Designing a nanobody against the flagellar protein FliS

Our starting design is a 124-residue nanobody, modelled with its three complementarity-determining regions (CDRs) against a helical face of FliS from Symmachiella. The structures and outcomes that follow all come from computation, and none has been measured in an experiment.

Target sequence: MPAADQYLETQVLTAPPEQLHMLVVDGALRFARLGVQALGEANYELSHESFSRSREFVNELINGLKADGDEAMVVNLQAVFGFVYRALVDADGERDAQAATDAIKILEQHRQTWVELMEKISSERPATSTPTPHHALLDEQESPSRSWVS

Starting design: QVQLQQSGGGLVQAGGSLRLSCAASGRTLDILVSGWFRQAPGKEREFVGGINWVNDSTTYADSVRGRFTISRDDAKATVYLQMNSLKPEDTAVYYCATSNRLLISTSEEDYDIWGQGTQVTVSS

Co-folded model of the target and the binder:
């Protein structure tokens, strides 16, 4: 599916990395949840397509962990998202709703941790600081330019 | 492939309200973003607002902010444009469009599939 390519192209242009990360996590969650729902309805074609789509988003999470200055964090997140990816493979190939539920729980916990981290960074930065370069751009999509963030 | 069917629209007095619908069918898993555009006679098509299917976040053009609301019904694969406090300058053909891109774009070339258009006429 082309979601991975489109995400990378869009990320280069405008969106703040932390908010793009949240969208990718939310995409993985949306399609994993759809996969579980489809399994419960015995709609195996939809389940397969949904889990495949979720894995594409998880792959984007993994690919977004480029080598930077924080080796320990990258290794931990690689292990977490690697486990999620494999659980979604099992959910699809074995029609294992529990494996998908486990993947969803991990993604939800990661999402919450990310929200708390972003909130903590914001609260440690003075209220008078210039907006994080990403927050202000994402909240104001009024420009008629090609980009939704001007 | 995705197909979009629009409904709603018509003639309304200034200050009135209308709700437009855009129902998607086919491979709706390919949809990540919906946008609403409009084209008044003799003008270029312009962005009205958009919604992200992943998390329901929305964005609006300044000219409609506070008056128009975009919402979505996931079970019906349908996006709505609620238009309140309508003005004669809102008279246009309204189009819904979808994209498999993750972010809402104000540029019509970033949207792959388009609805057939719905006329909205606001009389003064």
């Amino acid at each position: 599916m082309p979601a991975a390519d489109q995400y990378l192209e869009t990320q280069v242009l405008t969106a703040p990395p932390e908010q793009l990360h949240m969208l990718v996590v939310d995409g993985a969650l949306r399609f994993a949840r759809l996969g579980v729902q489809a399994l419960g309805e015995a709609n195996y074609e939809l389940s397969h397509e949904s889990f495949s789509r979720s894995r594409e988003f998880v792959n984007e999470l993994i690919n977004g962990l480029k080598a930077d200055g924080d080796e320990a964090m990258v290794v931990n997140l690689q292990a977490v998202f690697g486990f999620v990816y494999r659980a979604l493979v099992d959910a699809d190939g074995e029609r294992d709703a529990q494996a998908a539920t486990d993947a969803i729980k991990i993604l939800e916990q990661h999402r919450q941790t990310w929200v708390e981290l972003m909130e903590k960074i914001s609260s440690e930065r003075p209220a008078t600081s210039t907006p994080t370069p990403h927050h202000a751009l994402l909240d104001e999509q009024e420009s008629p330019s090609r980009s939704w963030v001007s | 492939q995705v197909q979009l069917q629009q409904s709603g629209g018509g003639l309304v007095q200034a200050g009135g309200s209308l709700r437009l619908s855009c129902a998607a069918s086919g491979r709706t898993l390919d949809i990540l973003v919906s946008g609403w555009f409009r084209q008044a006679p003799g003008k270029e098509r312009e962005f009205v607002g958009g919604i992200n299917w992943v998390n329901d976040s929305t964005t609006y053009a300044d000219s409609v902010r506070g008056r128009f609301t975009i919402s979505r019904d996931d079970a019906k694969a349908t996006v709505y444009l609620q238009m309140n406090s309508l003005k004669p300058e809102d008279t246009a053909v309204y189009y819904c469009a979808t994209s498999n891109r993750l972010l809402i774009s104000t540029s019509e070339e970033d949207y792959d599939i388009w609805g057939q258009g719905t006329q909205v006429t606001v009389s003064s």

Residues are numbered sequentially along each chain, not by an antibody scheme. In the binder's CDR1, R27 forms a salt bridge with target E49, L29 packs against target F31, L46 and E49, and L32 lies against target F31 and F57. From CDR2, V54 rests on target D26 and G27. From CDR3, L102 meets target L23 and F57, while L103 meets target L20. The framework also takes part: binder D74 pairs with target R30, although binder R72 brings a like charge near that same arginine.

Each trial makes a substitution in the binder and compares the result with the baseline, meaning the best design so far.

1. As a variant of the baseline, L102T is predicted to be a much weaker binder of FliS. The CDR3 leucine packs against target L23 and F57, whereas the threonine variant cannot be placed on the target with confidence. Threonine is shorter and carries a hydroxyl, so it probably cannot cover this hydrophobic surface as leucine does. We keep L102.

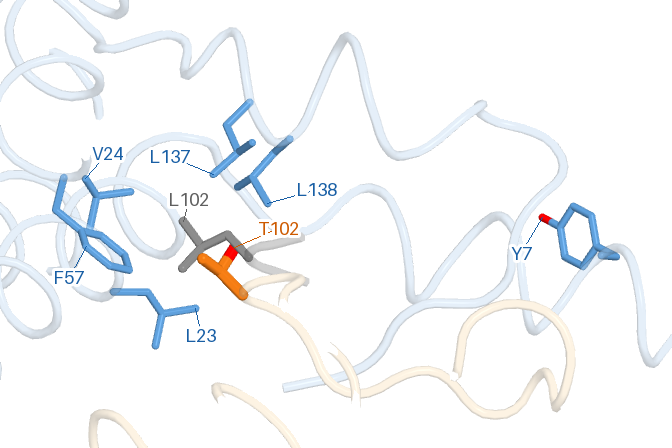
L102T near target L23, V24 and F57, with the old side chain in gray, the new one in orange and the target's residues in blue. Each close-up shows one of several predicted models, with close polar atoms joined by dashes; the text counts only contacts that most of the models share.

2. Our model suggests that L103F severely hinders recognition of the target. This next CDR3 leucine rests against target L20, and with phenylalanine in its place no reliable binding pose emerges. Both side chains are hydrophobic, so the likely difficulty is fit: a rigid benzene ring needs more room than a branched aliphatic chain. The baseline is unchanged.

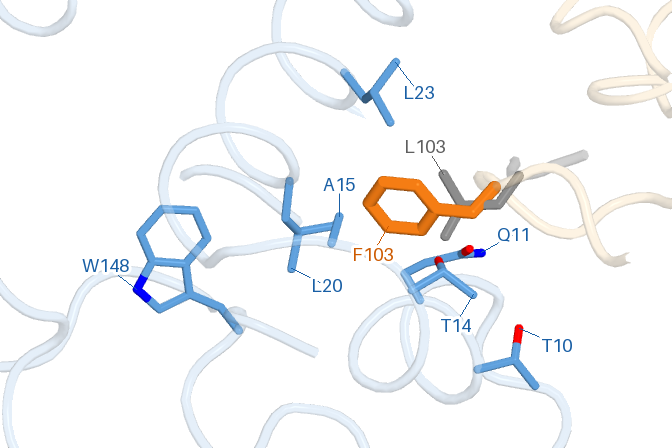
L103F with target T14, A15, L20 and L23 among the surrounding residues.

3. In this model, L29Y appears to leave the nanobody far worse at binding FliS. The CDR1 leucine sits against target F31, L46 and E49, but the tyrosine variant has no trustworthy pose from which to read new contacts. One possibility is that its hydroxyl is poorly accommodated in a largely nonpolar site, since burying a polar group is costly without a suitable hydrogen-bond partner. Tyrosine is not adopted.

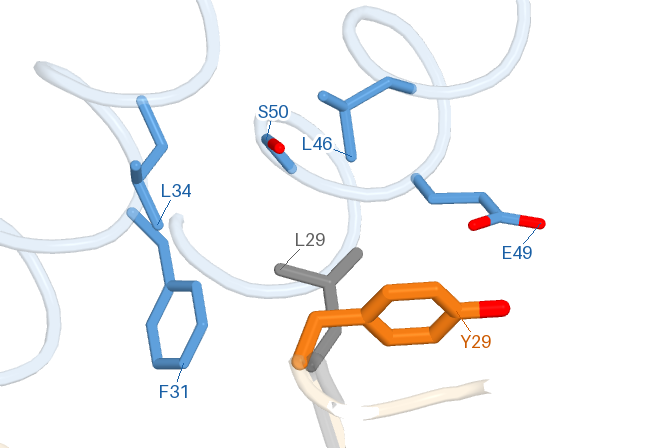
L29Y, with the variant laid onto the earlier design's pose beside target F31, L34, L46, E49 and S50.

4. If we introduce L29F, what we see is tighter predicted binding. Phenylalanine keeps leucine's contacts with target F31, L46 and E49 and extends them to S50 and R53. The pose adjusts, and binder W53 gains a backbone hydrogen bond to target R30. The ring plausibly fills the site more completely than leucine. Since phenylalanine is tyrosine without the hydroxyl, the comparison also points to that group as the trouble in trial 3. F29 joins the baseline.

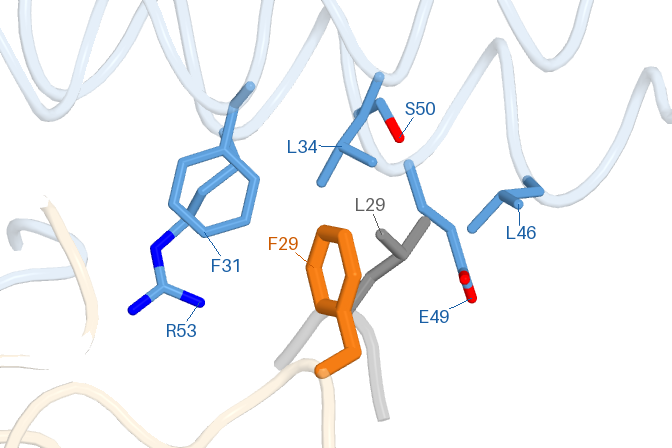
L29F among target F31, L34, L46, E49, S50 and R53.

5. The I104T variant is expected to be a weaker binder than the baseline. The CDR3 isoleucine only grazes target L13. With threonine the binder repositions, and the backbone at 104 hydrogen-bonds to the backbone of target V149, near the C-terminus. Binder V33 and F47 also settle against V149, and binder T59 bonds to the backbone of target W148. Meanwhile, binder N55 loses its hydrogen bond to target D26. The new contacts with the target's tail apparently do not repay what is disturbed on the helical face, so I104 stays.

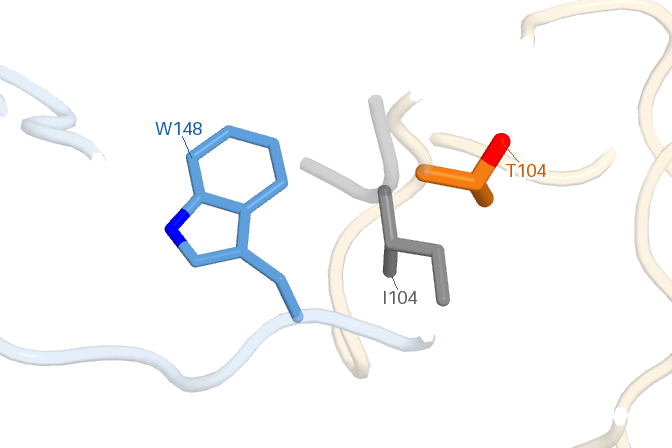
I104T shown with target W148.

6. The calculations suggest that D30Y greatly hinders recognition of FliS. Binder D30, in CDR1, has no persistent contact with the target, and tyrosine there only brushes target E49 and R53. The pose changes, however, and binder N55 loses both its hydrogen bond and its packing with target D26. The bulky ring seems to gain little locally while unsettling CDR2, a reminder that a residue without contacts is not necessarily free to change. We retain the aspartate.

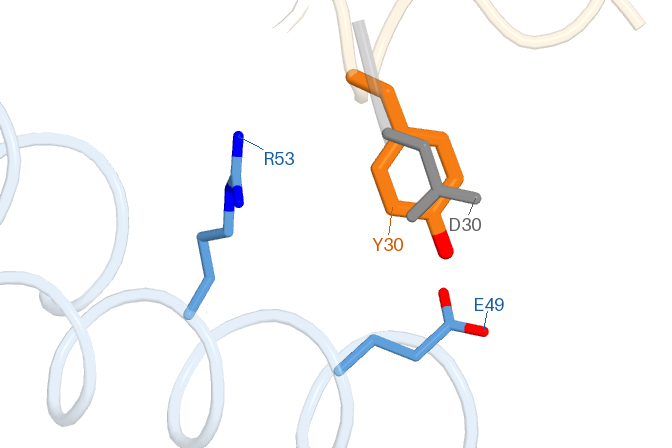
D30Y beside target E49 and R53.

7. In the model, N52H appears to leave the nanobody better at binding its target. Asparagine at this CDR2 position makes only glancing contact with target L23, whereas histidine packs against it. The flat imidazole ring probably offers the leucine a broader surface than the small amide does. The gain comes even though binder W53 loses its backbone hydrogen bond to target R30. H52 is carried forward alongside F29.

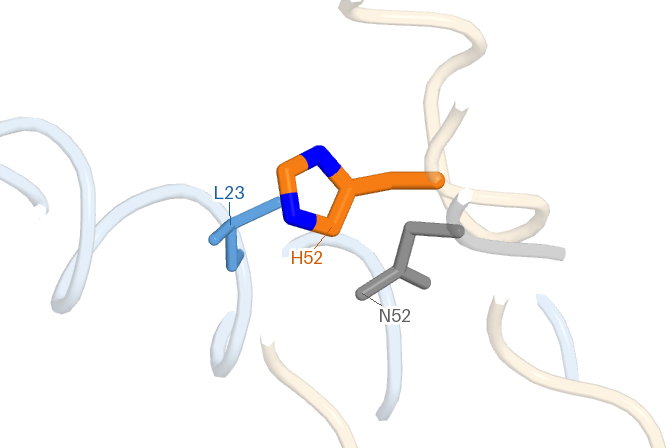
N52H next to target L23.

8. With I104Y, what we see is much looser binding in the prediction. Where isoleucine lightly touches target L13, tyrosine packs against target W148, and the binder moves. Binder L32 now reaches target R53, binder L102 reaches target E56, and binder W53 regains its backbone bond to target R30. In exchange, binder N55 no longer packs on target D26, and L102 leaves target L23. As with threonine, engaging the tail from position 104 seems to draw the binder away from more valuable contacts. Isoleucine remains in the baseline.

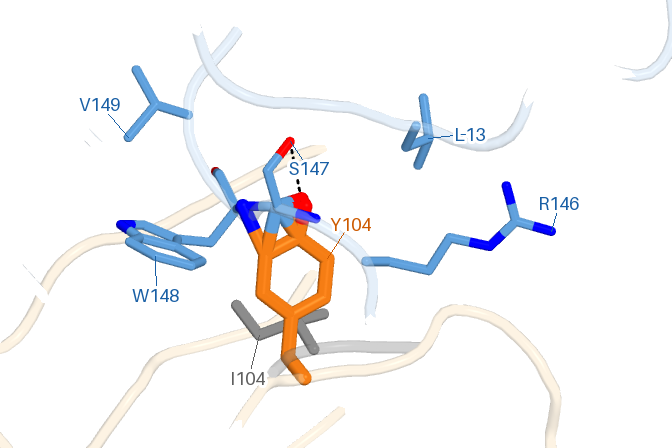
I104Y, with the old binder laid onto the new pose, near target L13, R146, S147, W148 and V149.

9. As a variant of the baseline, L103H is predicted to be about equally effective as a binder. Histidine gives up leucine's packing against target L20 and only skims target T14. In the altered pose, binder D30 forms a salt bridge with target R53 and binder V54 packs against target R30. These gains may offset the local loss, suggesting that the L20 contact can be traded for others. With no clear advantage to the substitution, we keep L103.

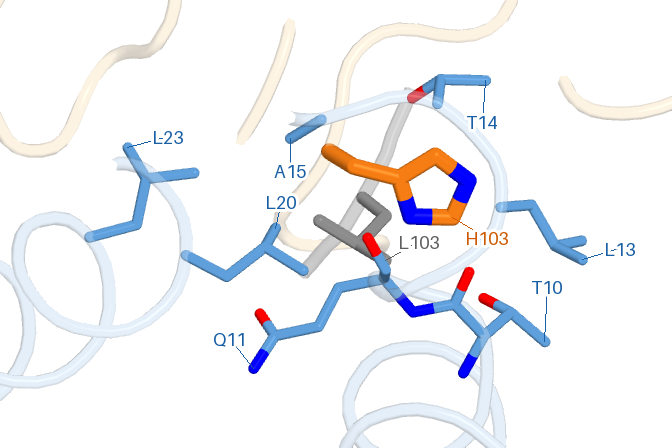
L103H in the neighborhood of target T10, L13, T14, A15 and L20.

10. Our model suggests that L103W strongly impairs recognition of the target. Leucine's contact with target L20 gives way to a complex with no dependable pose. Taken together, the trials at this position suggest a size limit: the smaller histidine ring is tolerated, while phenylalanine and tryptophan are not. The baseline again keeps leucine.

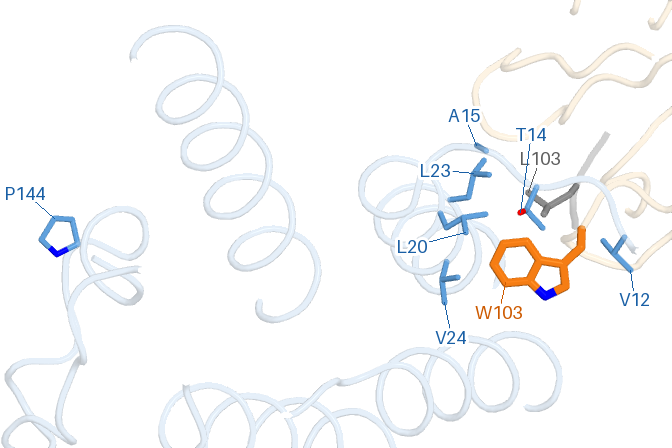
L103W with nearby target T14, A15, L20, L23 and V24.

11. N55R appears, in this model, to leave the nanobody much worse at binding FliS. The CDR2 asparagine both packs against target D26 and hydrogen-bonds to it. Arginine, in a shifted pose, forms a salt bridge with D26 and packs against D26 and L23, but it also comes close to target R111. Repulsion from R111, together with the need to house a longer side chain, may outweigh the salt bridge. A charge has to suit its whole neighborhood, and N55 stays.

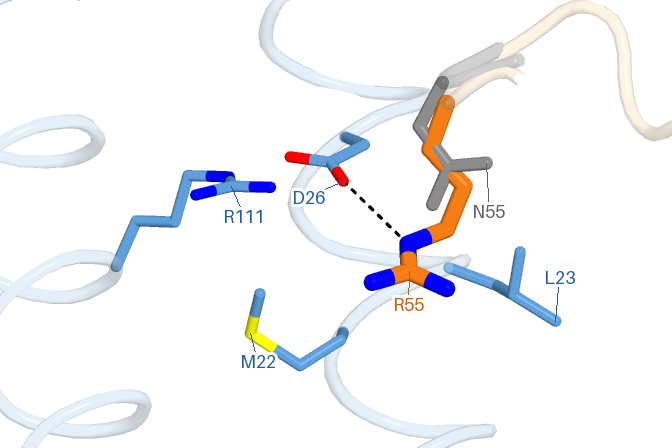
N55R near target M22, L23, D26 and R111.

12. If we introduce S57F, the computed binding becomes far looser. Binder S57, in CDR2, lies just within reach of target Q19 and L23. Phenylalanine packs against Q19, and as the pose changes binder W53 recovers its backbone bond to target R30. However, binder F29 loses contact with target R53, and binder L102 comes off target L23. Making room for the ring at this edge probably costs better packing elsewhere, so we retain the serine.

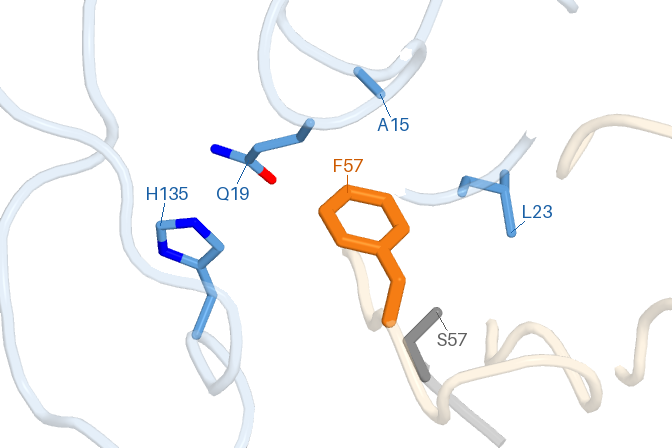
S57F with target A15, Q19, L23 and H135.

13. The R101S variant is expected to bind about as well as the baseline. The CDR3 arginine makes only marginal contact with target Q141, and serine makes no lasting contact at all. The pose shifts without notable gains or losses elsewhere. Removing a long, charged side chain to so little effect suggests that it contributes little in this design. R101 is kept, since serine offers no improvement.

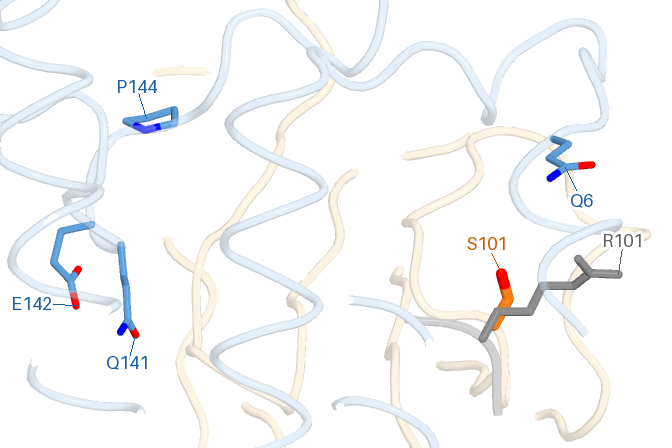
R101S near target Q6, Q141, E142 and P144.

14. The model suggests that N55D sharply hinders recognition of FliS. Asparagine's hydrogen bond and packing with target D26 are replaced by an interface too uncertain to describe. Aspartate is nearly the same shape, but it lacks the amide's hydrogen-bond donor and would set a negative charge against another. With both charged replacements faring badly, a neutral donor looks the best match among those tried. N55 remains.

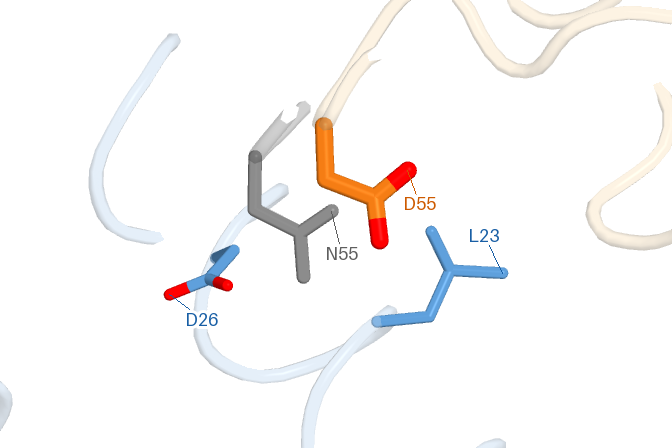
N55D beside target L23 and D26.

15. In this model, V33S appears to leave the nanobody better at binding the target. Neither valine nor serine at this CDR1 position makes a sustained contact with FliS, so direct contacts do not explain the result. The pose does shift, restoring the backbone hydrogen bond from binder W53 to target R30 and bringing binder V54 against R30 too. The smaller side chain may let the neighboring loops settle more favorably. S33 joins the baseline.

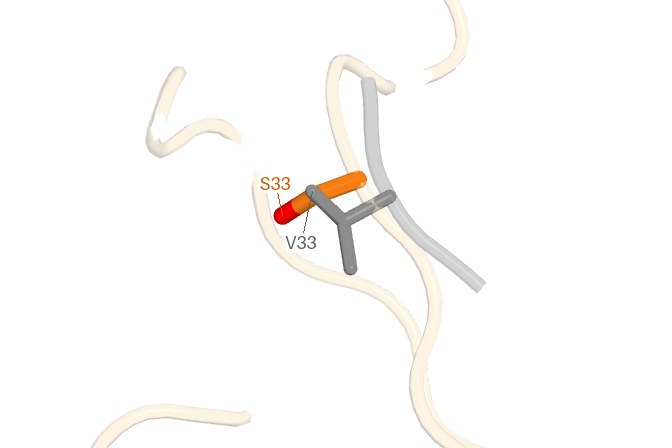
V33S, with no target residue close enough to be drawn.

The best design overall carries L29F, V33S and N52H. It is predicted to bind far better than the starting design, and its interface is modelled with confidence.

Final design: QVQLQQSGGGLVQAGGSLRLSCAASGRTFDILSSGWFRQAPGKEREFVGGIHWVNDSTTYADSVRGRFTISRDDAKATVYLQMNSLKPEDTAVYYCATSNRLLISTSEEDYDIWGQGTQVTVSS

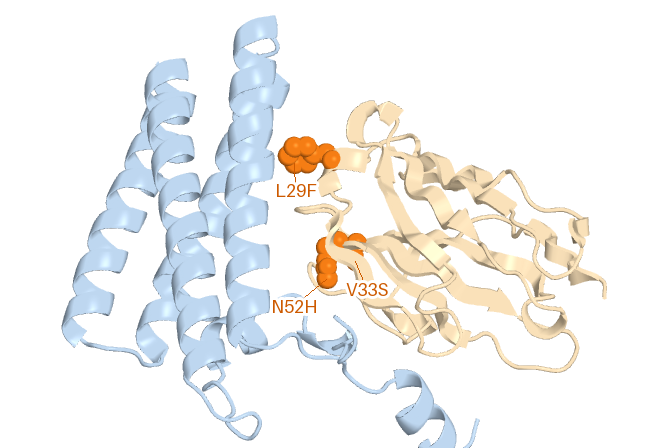
The whole final complex, with the target in pale blue, the binder in pale orange and the side chains that differ from the start as orange spheres.

What, then, does FliS want from a binder? The predictions favor close hydrophobic packing on its helical face. Binder position 29 does best with phenylalanine, which in the final model meets target F31, L34, L46, E49, S50 and R53. Binder L32 covers target F31 and F57, leucine at 102 covers target L23 and F57, and histidine at 52 adds packing on L23. Position 103, beside target L20, suits leucine and tolerates histidine.

Around this core, the predictions favor neutral asparagine at binder position 55 to hydrogen-bond with target D26, and serine over valine at 33, apparently for indirect reasons. Salt bridges from binder R27 to target E49 and from binder D74 to target R30 persist, though no trial tests them. The final model also reaches the target's tail through binder F47, T59, R101, L102 and T106, but substitutions at 104 that gain tail contacts while loosening the hold on target D26 are disfavored.

The other changes to avoid, according to these predictions, are tyrosine at binder position 29, threonine at 102, large aromatics at 103, arginine or aspartate at 55, and bulky rings at the peripheral positions 30 and 57. New contacts seem most useful when the packing on target L23 and the hydrogen bond to target D26 stay intact.